Interviewer: How does a binder cover a greasy patch of helical surface while also satisfying the charged residues around it? That is the problem at this site on the addiction module toxin RelE from Thermoactinomycetaceae.

The target sequence is: MIEKYHPQFRDDLLFIASRLGRKRFQEFLIQLDRAIVQVIRNPYKAARLKYPPLTGFRKKKFFSVARPRKRQRPDLRLIYRYIPEKKTIYFAAVGFRIAQKPRNPHDVYQRAKKRDLSEGIENNSSSN

The starting nanobody is: EVQLVESGGGLVKPGGSLRLSCAASGFFNDFQIQAWFRQAPGKEREFVSAIDQKGKTYYADSVKGRFTISRDNAKNSLYLQMNSLRAEDTAVYYCAASFLALNYSNLGRYFVWGQGTLVTVSS

Predicted complex (target, then binder):
């Protein structure tokens, strides 16, 4: 399985780091790493996104903490697309789901839909 | 912005030793893993060695017992001590870093790369 990351995926990580502080960010990174492994193991399991510009992408829900409280809902989303003919998973964004109105520019879907997602997929970029 | 700069490459005879360095500069976040990769002419880039934030080390089978990875957190520097060098170790060596520690041998996991330093092992 080939893993590709949108160039701004790093910006998502830096933003999350700024919100959490060091210890919480390290815990988040462990959870993100596990979420990525779960996506690679079964890239079809997560729900599809239905609306432009994210049509055809999927959302993996996961927790920012190792031991969420009982009945706590997943606070994070990992936005990706699986390209089976290239055996490639393209990770477009990661971030908190912020559902309150008016729309928060740091909500993960707001960040993802502002990105140029076609170039990273079509070029099959070899950049890090 | 984080930059990685490798140094210490050069020409060395078979059986010789060489020490590579990688200095990190710019704004530096906590990486979960730092690694060395190499690319021989006409070949794909391959994993050499990694060190995680807890100091645990990992090696490709082809370099185990000959290469030693280390890190100096005070200098923000990564090192690769290469002993008992062989002709097949000839490659461009790349320093890399990631926020993701699992699947550390997968080059797609690394978000930050250096420009590389050439190591030539020849008689």
């Amino acid at each position: 399985m080939i893993e590709k990351y949108h160039p701004q995926f790093r910006d998502d990580l830096l933003f999350i780091a700024s919100r959490l502080g060091r210890k919480r960010f390290q815990e988040f990174l462990i959870q993100l790493d596990r979420a990525i492994v779960q996506v690679i193991r079964n890239p079809y399991k997560a729900a599809r996104l239905k609306y432009p510009p994210l049509t055809g992408f999927r959302k993996k829900k996961f927790f920012s903490v190792a031991r969420p409280r009982k009945r706590q809902r997943p606070d994070l989303r990992l936005i990706y697309r699986y390209i089976p003919e290239k055996k490639t998973i393209y990770f477009a964004a990661v971030g908190f789901r912020i559902a309150q109105k008016p729309r928060n520019p740091h909500d993960v879907y707001q960040r993802a839909k502002k990105r140029d997602l076609s170039e990273g997929i079509e070029n099959n970029s070899s950049s890090n | 912005e984080v930059q990685l700069v490798e140094s210490g490459g050069g020409l060395v005879k078979p059986g010789g030793s060489l020490r590579l360095s990688c200095a990190a500069s710019g704004f530096f976040n906590d990486f979960q893993i730092q690694a060395w990769f190499r690319q021989a002419p006409g070949k794909e880039r391959e994993f050499v060695s990694a060190i995680d934030q807890k100091g645990k080390t990992y090696y490709a089978d082809s370099v185990k017992g000959r290469f030693t990875i280390s890190r100096d957190n005070a200098k923000n520097s990564l090192y690769l001590q290469m002993n008992s060098l062989r002709a097949e170790d000839t490659a461009v060596y790349y320093c890399a870093a990631s926020f993701l520690a699992l699947n550390y041998s997968n080059l797609g996991r690394y978000f930050v790369w250096g420009q590389g330093t050439l190591v030539t092992v020849s008689s």

Designer: Every structure and outcome here is a computed prediction, untested by experiment. Numbering runs sequentially along each chain, without an antibody scheme. At the start, the binder's CDR3 lays Phe99, Leu100 and Phe111 across a largely hydrophobic surface that includes target Tyr5, Leu13, Phe25 and Leu29. At the edges, binder Arg109 forms salt bridges with target Glu3 and Asp33, and Asp30 in CDR1 pairs with target Arg22.

Interviewer: Do Asn29→Leu, Gln53→Leu and Phe111→His together favour binding or disfavour it?

Designer: They are predicted to disfavour it, so the starting design remains the baseline. Leu29 in CDR1 gains contact with target Leu14, Ala17 and Phe25, while CDR2 position 53 stays peripheral. However, His111 only grazes target Leu13, where phenylalanine lies against Tyr5, Phe9 and Leu13. The more polar ring may suit that patch poorly, though its effect is not isolated.

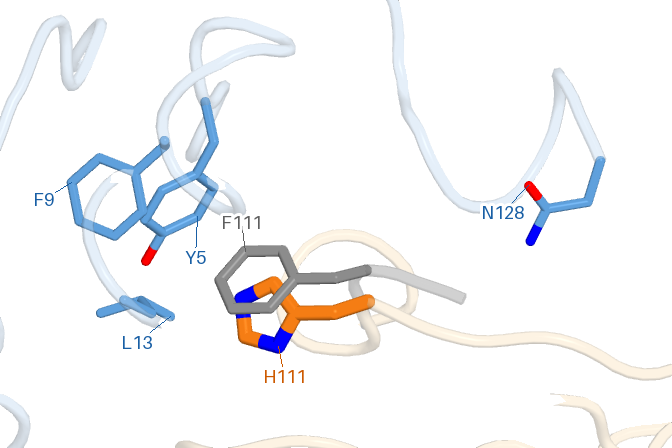
Phe111→His, with the old side chain gray, the new one orange, and target Tyr5, Phe9, Leu13 and Asn128 blue. Each close-up shows one of several predicted models, with close polar atoms joined by dashes; the discussion ignores those that don't recur across predictions.

Interviewer: Comment on how Phe28→Tyr, Phe99→Trp and Leu102→Arg affect binding.

Designer: They favour it in the prediction, and all enter the baseline. Tyr28 in CDR1 hydrogen-bonds to the backbone of target Ala17. The larger Trp99 ring keeps target Leu13, Phe25 and Leu29 and adds Leu14. Position 102 trades target Asp33 for Val37 as the pose shifts. Broader hydrophobic coverage plausibly helps, but no substitution can take sole credit.

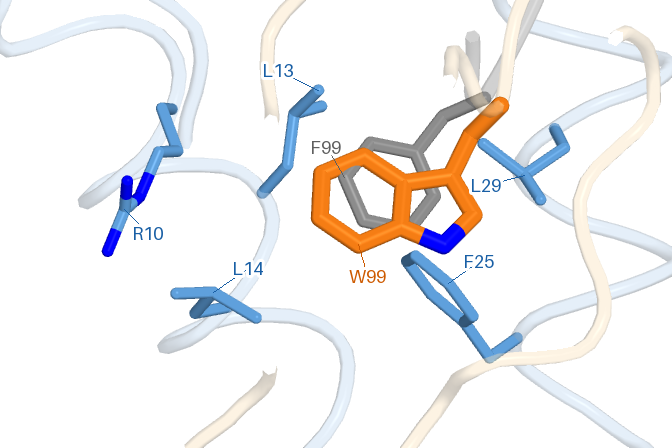
Phe99→Trp among target Arg10, Leu13, Leu14, Phe25 and Leu29.

Interviewer: Evaluate the effect of Tyr28→Lys, Arg102→Lys and Asn103→Arg on affinity.

Designer: There is no discernible effect on predicted affinity, and the baseline stays. Arg103 in CDR3 turns a hydrogen bond with target Glu3 into a salt bridge, and Lys102 makes a backbone hydrogen bond with target Asp33, but Lys28 loses target Ala17. Gains and losses may cancel in the shifted pose.

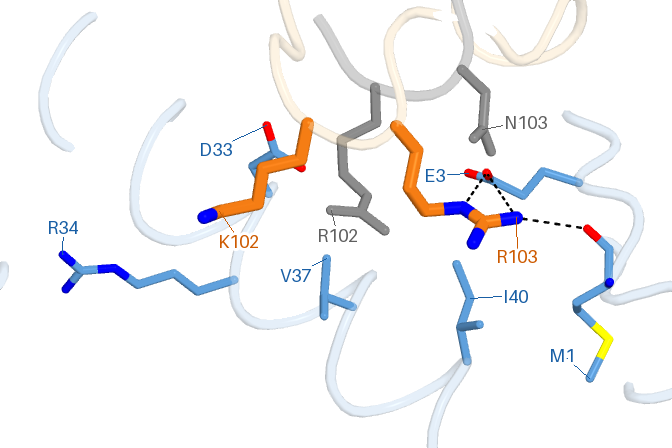
Arg102→Lys and Asn103→Arg near target Met1, Glu3, Asp33, Val37 and Ile40.

Interviewer: Should Tyr28→Phe with Asp30→Leu be considered a downgrade?

Designer: No, it is computed as essentially a lateral move, and neither is kept. Without its hydroxyl, position 28 loses the bond to target Ala17. Binder Leu30 gives up the salt bridge to target Arg22 but rests against Arg22, Phe25 and Gln26, so nonpolar contact may compensate.

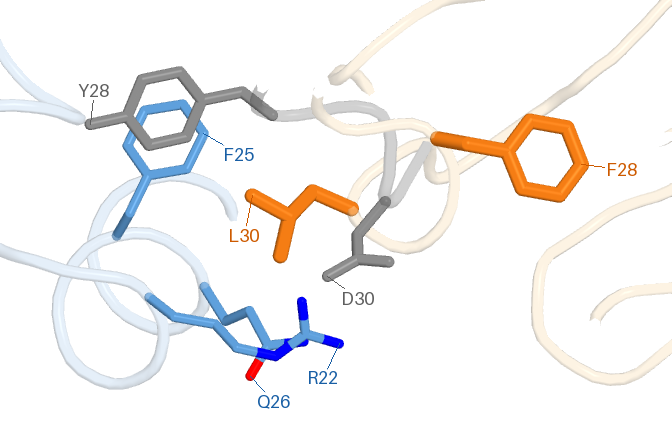
Tyr28→Phe and Asp30→Leu by target Arg22, Phe25 and Gln26, with the old binder laid onto the new pose.

Interviewer: Is Gly108→Asn with Phe111→Leu an upgrade or a downgrade?

Designer: A predicted upgrade, and both CDR3 substitutions are carried forward. Asn108 brushes the target strand at Ile2, Glu3 and Tyr5. Leu111 keeps target Tyr5 but releases Phe9, Arg10 and Leu13. Meanwhile binder Gln32 regains target Leu29, and Trp99 reaches target Arg10. A smaller hydrophobic residue may let its neighbours settle, though the direct contacts do not explain the gain.

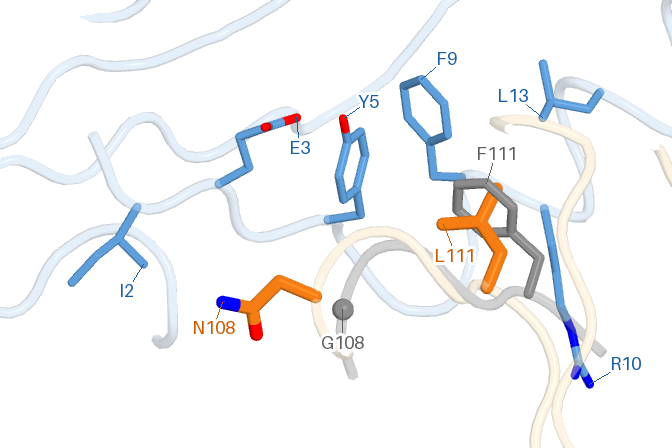
Phe111→Leu and Gly108→Asn with target Ile2, Glu3, Tyr5, Phe9, Arg10 and Leu13.

Interviewer: Do Gln32→Ser and Arg102→Trp favour binding or disfavour it?

Designer: Neither, it seems from the prediction, so the baseline holds. The short Ser32 in CDR1 loses a hydrogen bond to target Gln26 and most contact with Leu29. Trp102 forfeits the salt bridge that arginine now makes with target Asp33. These interactions appear dispensable here.

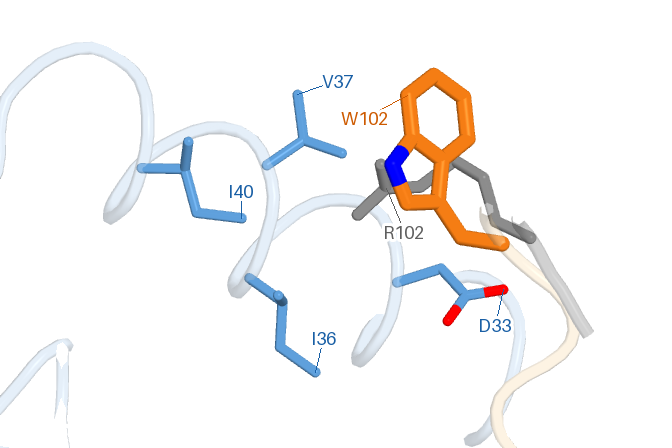
Arg102→Trp beside target Asp33, Ile36, Val37 and Ile40.

Interviewer: Comment on the trial combining Phe27→Ile and Trp99→Val.

Designer: It strongly disfavours modelled binding and is dropped. Ile27 in CDR1 extends from target Leu14 to Ala17 and Phe25. But Val99 retains only target Leu29, losing Arg10, Leu13, Leu14 and Phe25. Valine is hydrophobic, yet probably too short to span this helical surface.

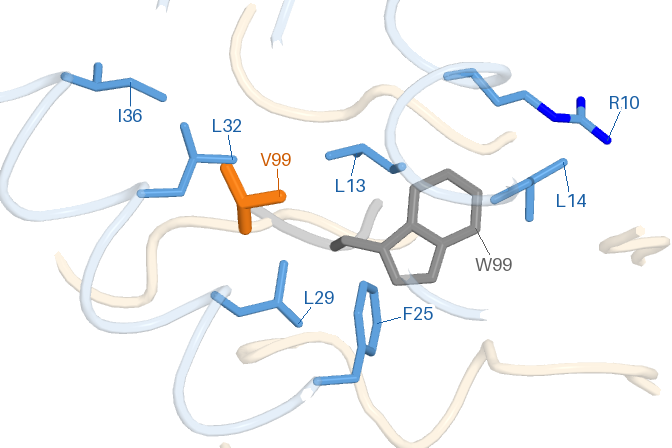
Trp99→Val with target residues including Arg10, Leu13, Leu14, Phe25 and Leu29.

Interviewer: What does Leu111→Trp do to affinity?

Designer: Predicted affinity decreases, so leucine stays. Tryptophan adds target Phe9, Arg10 and Leu13 to the existing Tyr5 contact, but binder Leu100 loses target Tyr5 and binder Gln32 loses target Leu29. The bulky ring seems to win its own contacts at the expense of the wider fit.

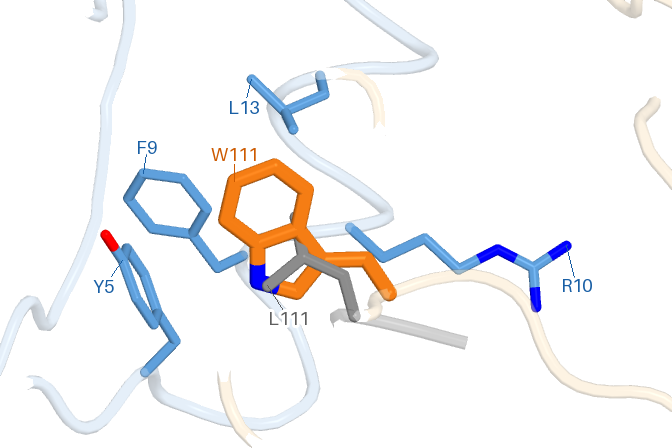
Leu111→Trp against target Tyr5, Phe9, Arg10 and Leu13.

Interviewer: Would Trp99→Val with Asn106→Arg count as a downgrade from the baseline?

Designer: Yes, a large predicted downgrade, and neither is retained. Val99 holds target Leu13 and Leu29 but misses Arg10, Leu14 and Phe25. Arg106 in CDR3, like the asparagine, only skims target Glu3, and binder Arg109 loses its salt bridge with target Asp33. Removing the large ring is again the likeliest cause.

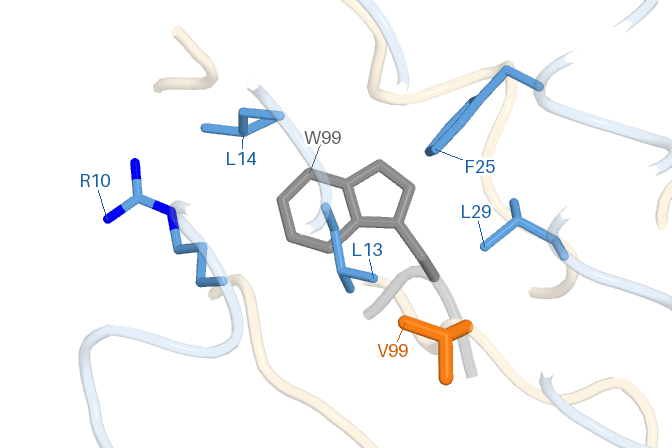
Trp99→Val amid target Arg10, Leu13, Leu14, Phe25 and Leu29.

Interviewer: For binding, is Phe31→Leu an upgrade or a downgrade?

Designer: Neither; it is modelled as a sideways move and is not adopted. This CDR1 position makes no lasting target contact with either side chain. Elsewhere, binder Asp30 gains a hydrogen bond to target Gln26, while Trp99 slips off target Arg10.

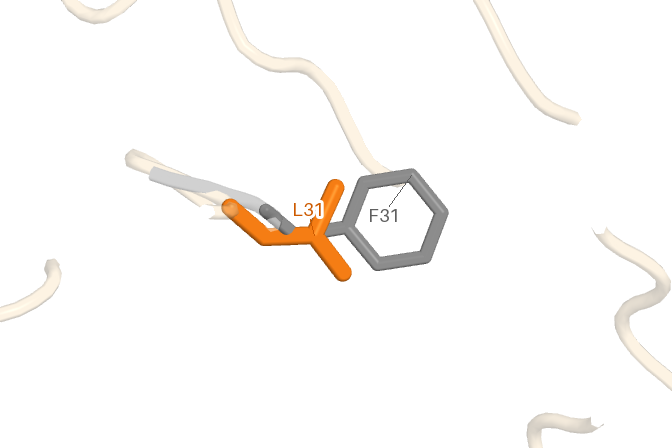
Phe31→Leu, with no target residue close enough to draw.

Interviewer: Does Ser105→Arg favour binding or disfavour it?

Designer: It favours predicted binding and joins the baseline. Neither serine nor arginine at this CDR3 position touches the target consistently, so direct contacts offer no explanation. Binder Arg109 does gain a hydrogen bond to target Tyr5, which suggests an indirect effect on the loop.

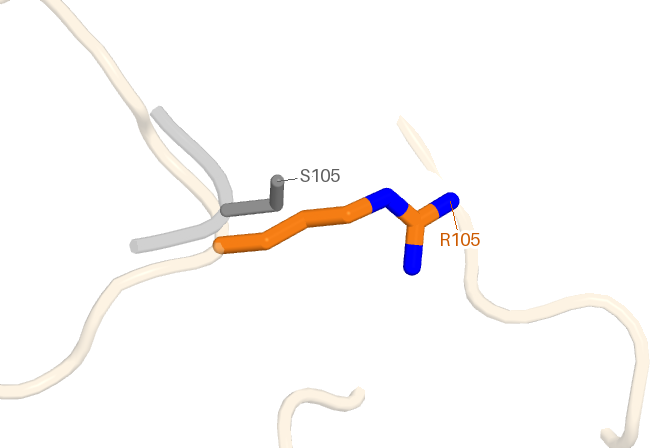
Ser105→Arg, with no target residue within drawing range.

Interviewer: Comment on Trp99→Phe, Arg102→Leu and Leu111→Phe together.

Designer: Restoring these starting residues is computed to disfavour binding heavily, so the baseline stands. Phe99 loses target Leu14 and Phe25. Leu102 still touches target Asp33 but cannot pair with its charge, and Phe111 exchanges target Arg10 for Phe9. New backbone hydrogen bonds to target Asp33 apparently fail to compensate, although the blame cannot be apportioned.

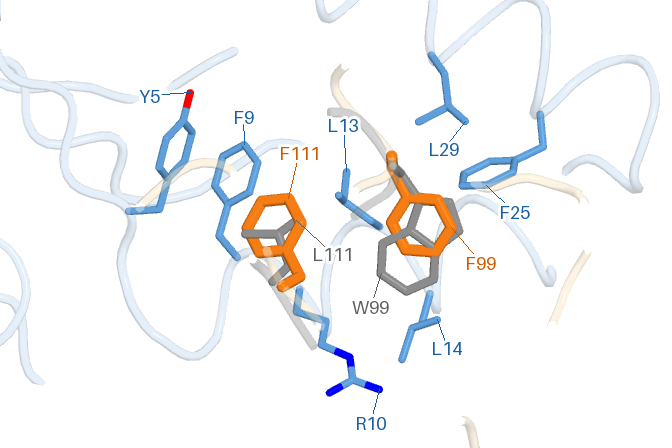
Trp99→Phe and Leu111→Phe with target Tyr5, Phe9, Arg10, Leu13, Leu14, Phe25 and Leu29.

Interviewer: Evaluate the effect of Leu100→His with Arg102→Lys.

Designer: Expected affinity falls sharply, and both are discarded. His100 leaves target Tyr5 to hydrogen-bond with Asp33, while Lys102 loses arginine's salt bridge to that same aspartate. The pose shifts, and binder Trp99 comes away from target Leu14 and Phe25. A polar residue at 100 may draw the loop out of position.

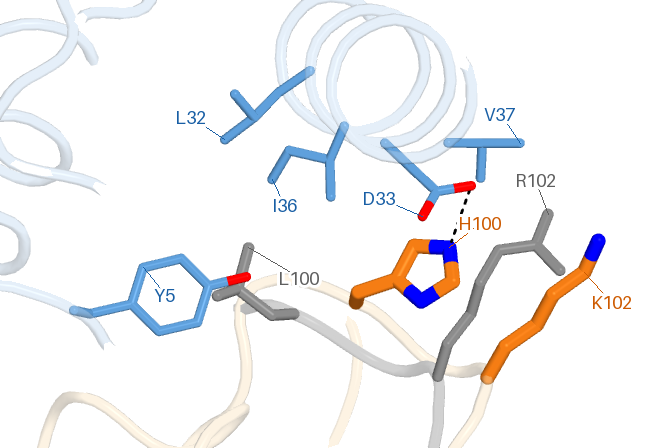
Leu100→His and Arg102→Lys near target Tyr5, Leu32, Asp33, Ile36 and Val37.

Interviewer: Should Phe27→Trp with Trp99→Val be considered a downgrade?

Designer: Yes, a severe one in the prediction, leaving the baseline unchanged. Trp27 keeps target Ala17 and Phe25 and swaps Leu14 for Arg22, while Val99 reaches only target Leu29. A tryptophan in this part of CDR1 does not appear to replace the one in CDR3.

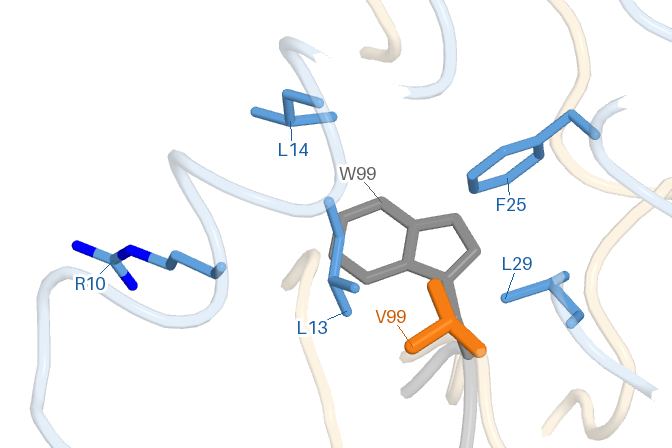
Trp99→Val facing target Arg10, Leu13, Leu14, Phe25 and Leu29.

Interviewer: With Arg105 now in the binder, is Phe31→Leu an upgrade or a downgrade?

Designer: Again it is a predicted sideways move, and phenylalanine stays. Position 31 still has no consistent partner, and added contact between binder Asp30 and target Gln26 makes no evident difference.

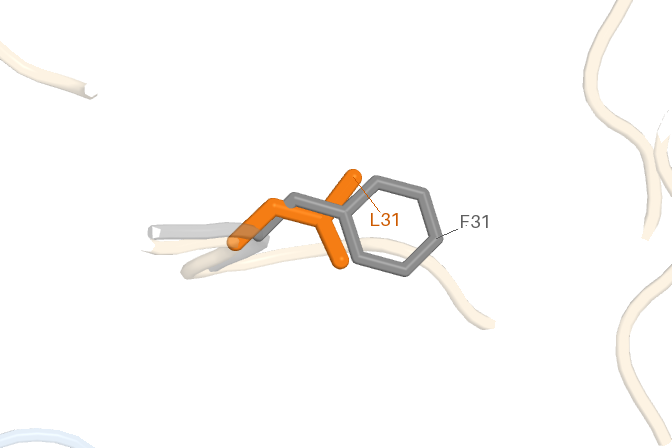
Phe31→Leu, with no target residue near enough to appear.

Interviewer: Does Arg109→Tyr favour binding or disfavour it?

Designer: It is predicted to disfavour it, so arginine remains. Tyrosine hydrogen-bonds to target Glu3 and lies against Tyr5, but loses the salt bridge to the former and the hydrogen bond to the latter. Positive charge seems useful at this spot, even though binder Arg102 takes up pairing with target Glu3.

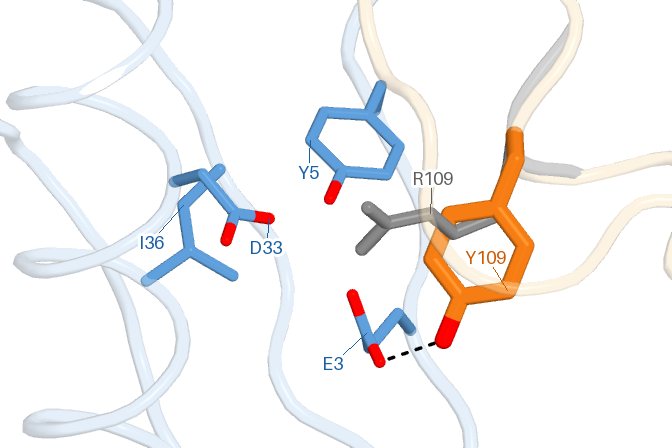
Arg109→Tyr with target Glu3, Tyr5, Asp33 and Ile36.

Interviewer: Comment on whether Trp99→Arg favours binding.

Designer: It greatly disfavours predicted binding and is not kept. Tryptophan covers target Leu13, Leu14, Phe25 and Leu29, whereas the arginine variant cannot be placed reliably, so its contacts are unknown. Burying a charge among those nonpolar side chains would presumably be costly.

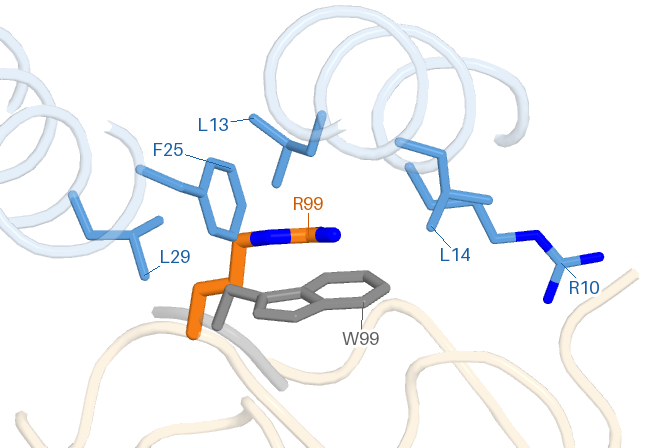
Trp99→Arg laid onto the earlier design's pose, with target Arg10, Leu13, Leu14, Phe25 and Leu29.

Interviewer: Which design comes out best overall?

Designer: The one carrying Phe28→Tyr, Phe99→Trp, Leu102→Arg, Ser105→Arg, Gly108→Asn and Phe111→Leu. It is predicted to bind far better than the start, with a confidently modelled interface.

Its sequence is: EVQLVESGGGLVKPGGSLRLSCAASGFYNDFQIQAWFRQAPGKEREFVSAIDQKGKTYYADSVKGRFTISRDNAKNSLYLQMNSLRAEDTAVYYCAASWLARNYRNLNRYLVWGQGTLVTVSS

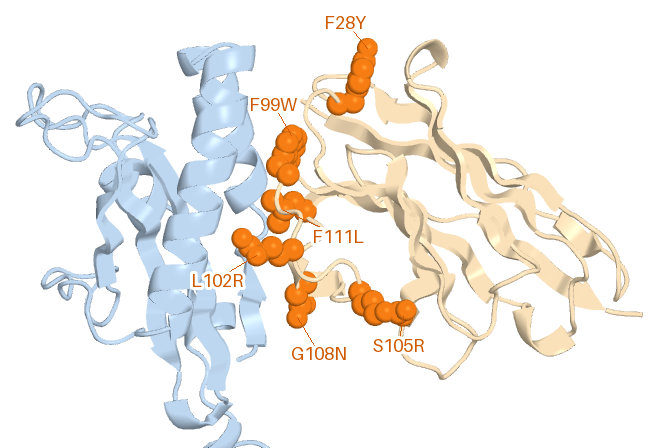
The whole final complex, with the target pale blue, the binder pale orange, and side chains that differ from the start as orange spheres.

Interviewer: So what does this target want from a binder?

Designer: Above all, the predictions favour tryptophan at binder position 99, spanning target Leu13, Leu14, Phe25 and Leu29, with binder Phe27 covering the adjoining surface. They favour leucines at 100 and 111 beside target Tyr5, although position 100 is never varied alone.

At the acidic edge, they favour binder Arg109 against target Glu3, which also hydrogen-bonds with binder Asn103 and Asn108. Binder Arg102 pairs with target Asp33 but appears more replaceable, and Arg105 in the same loop helps without a steady contact. Binder positions 28, 30, 31 and 32 seem to tolerate the changes tried.

The predictions argue against a smaller or charged residue at 99, tryptophan at 111 and tyrosine at 109, and less certainly against histidine at 100 or 111. They favour a large ring on the hydrophobic centre, moderately sized hydrophobic neighbours, and positive charge facing the target's acids.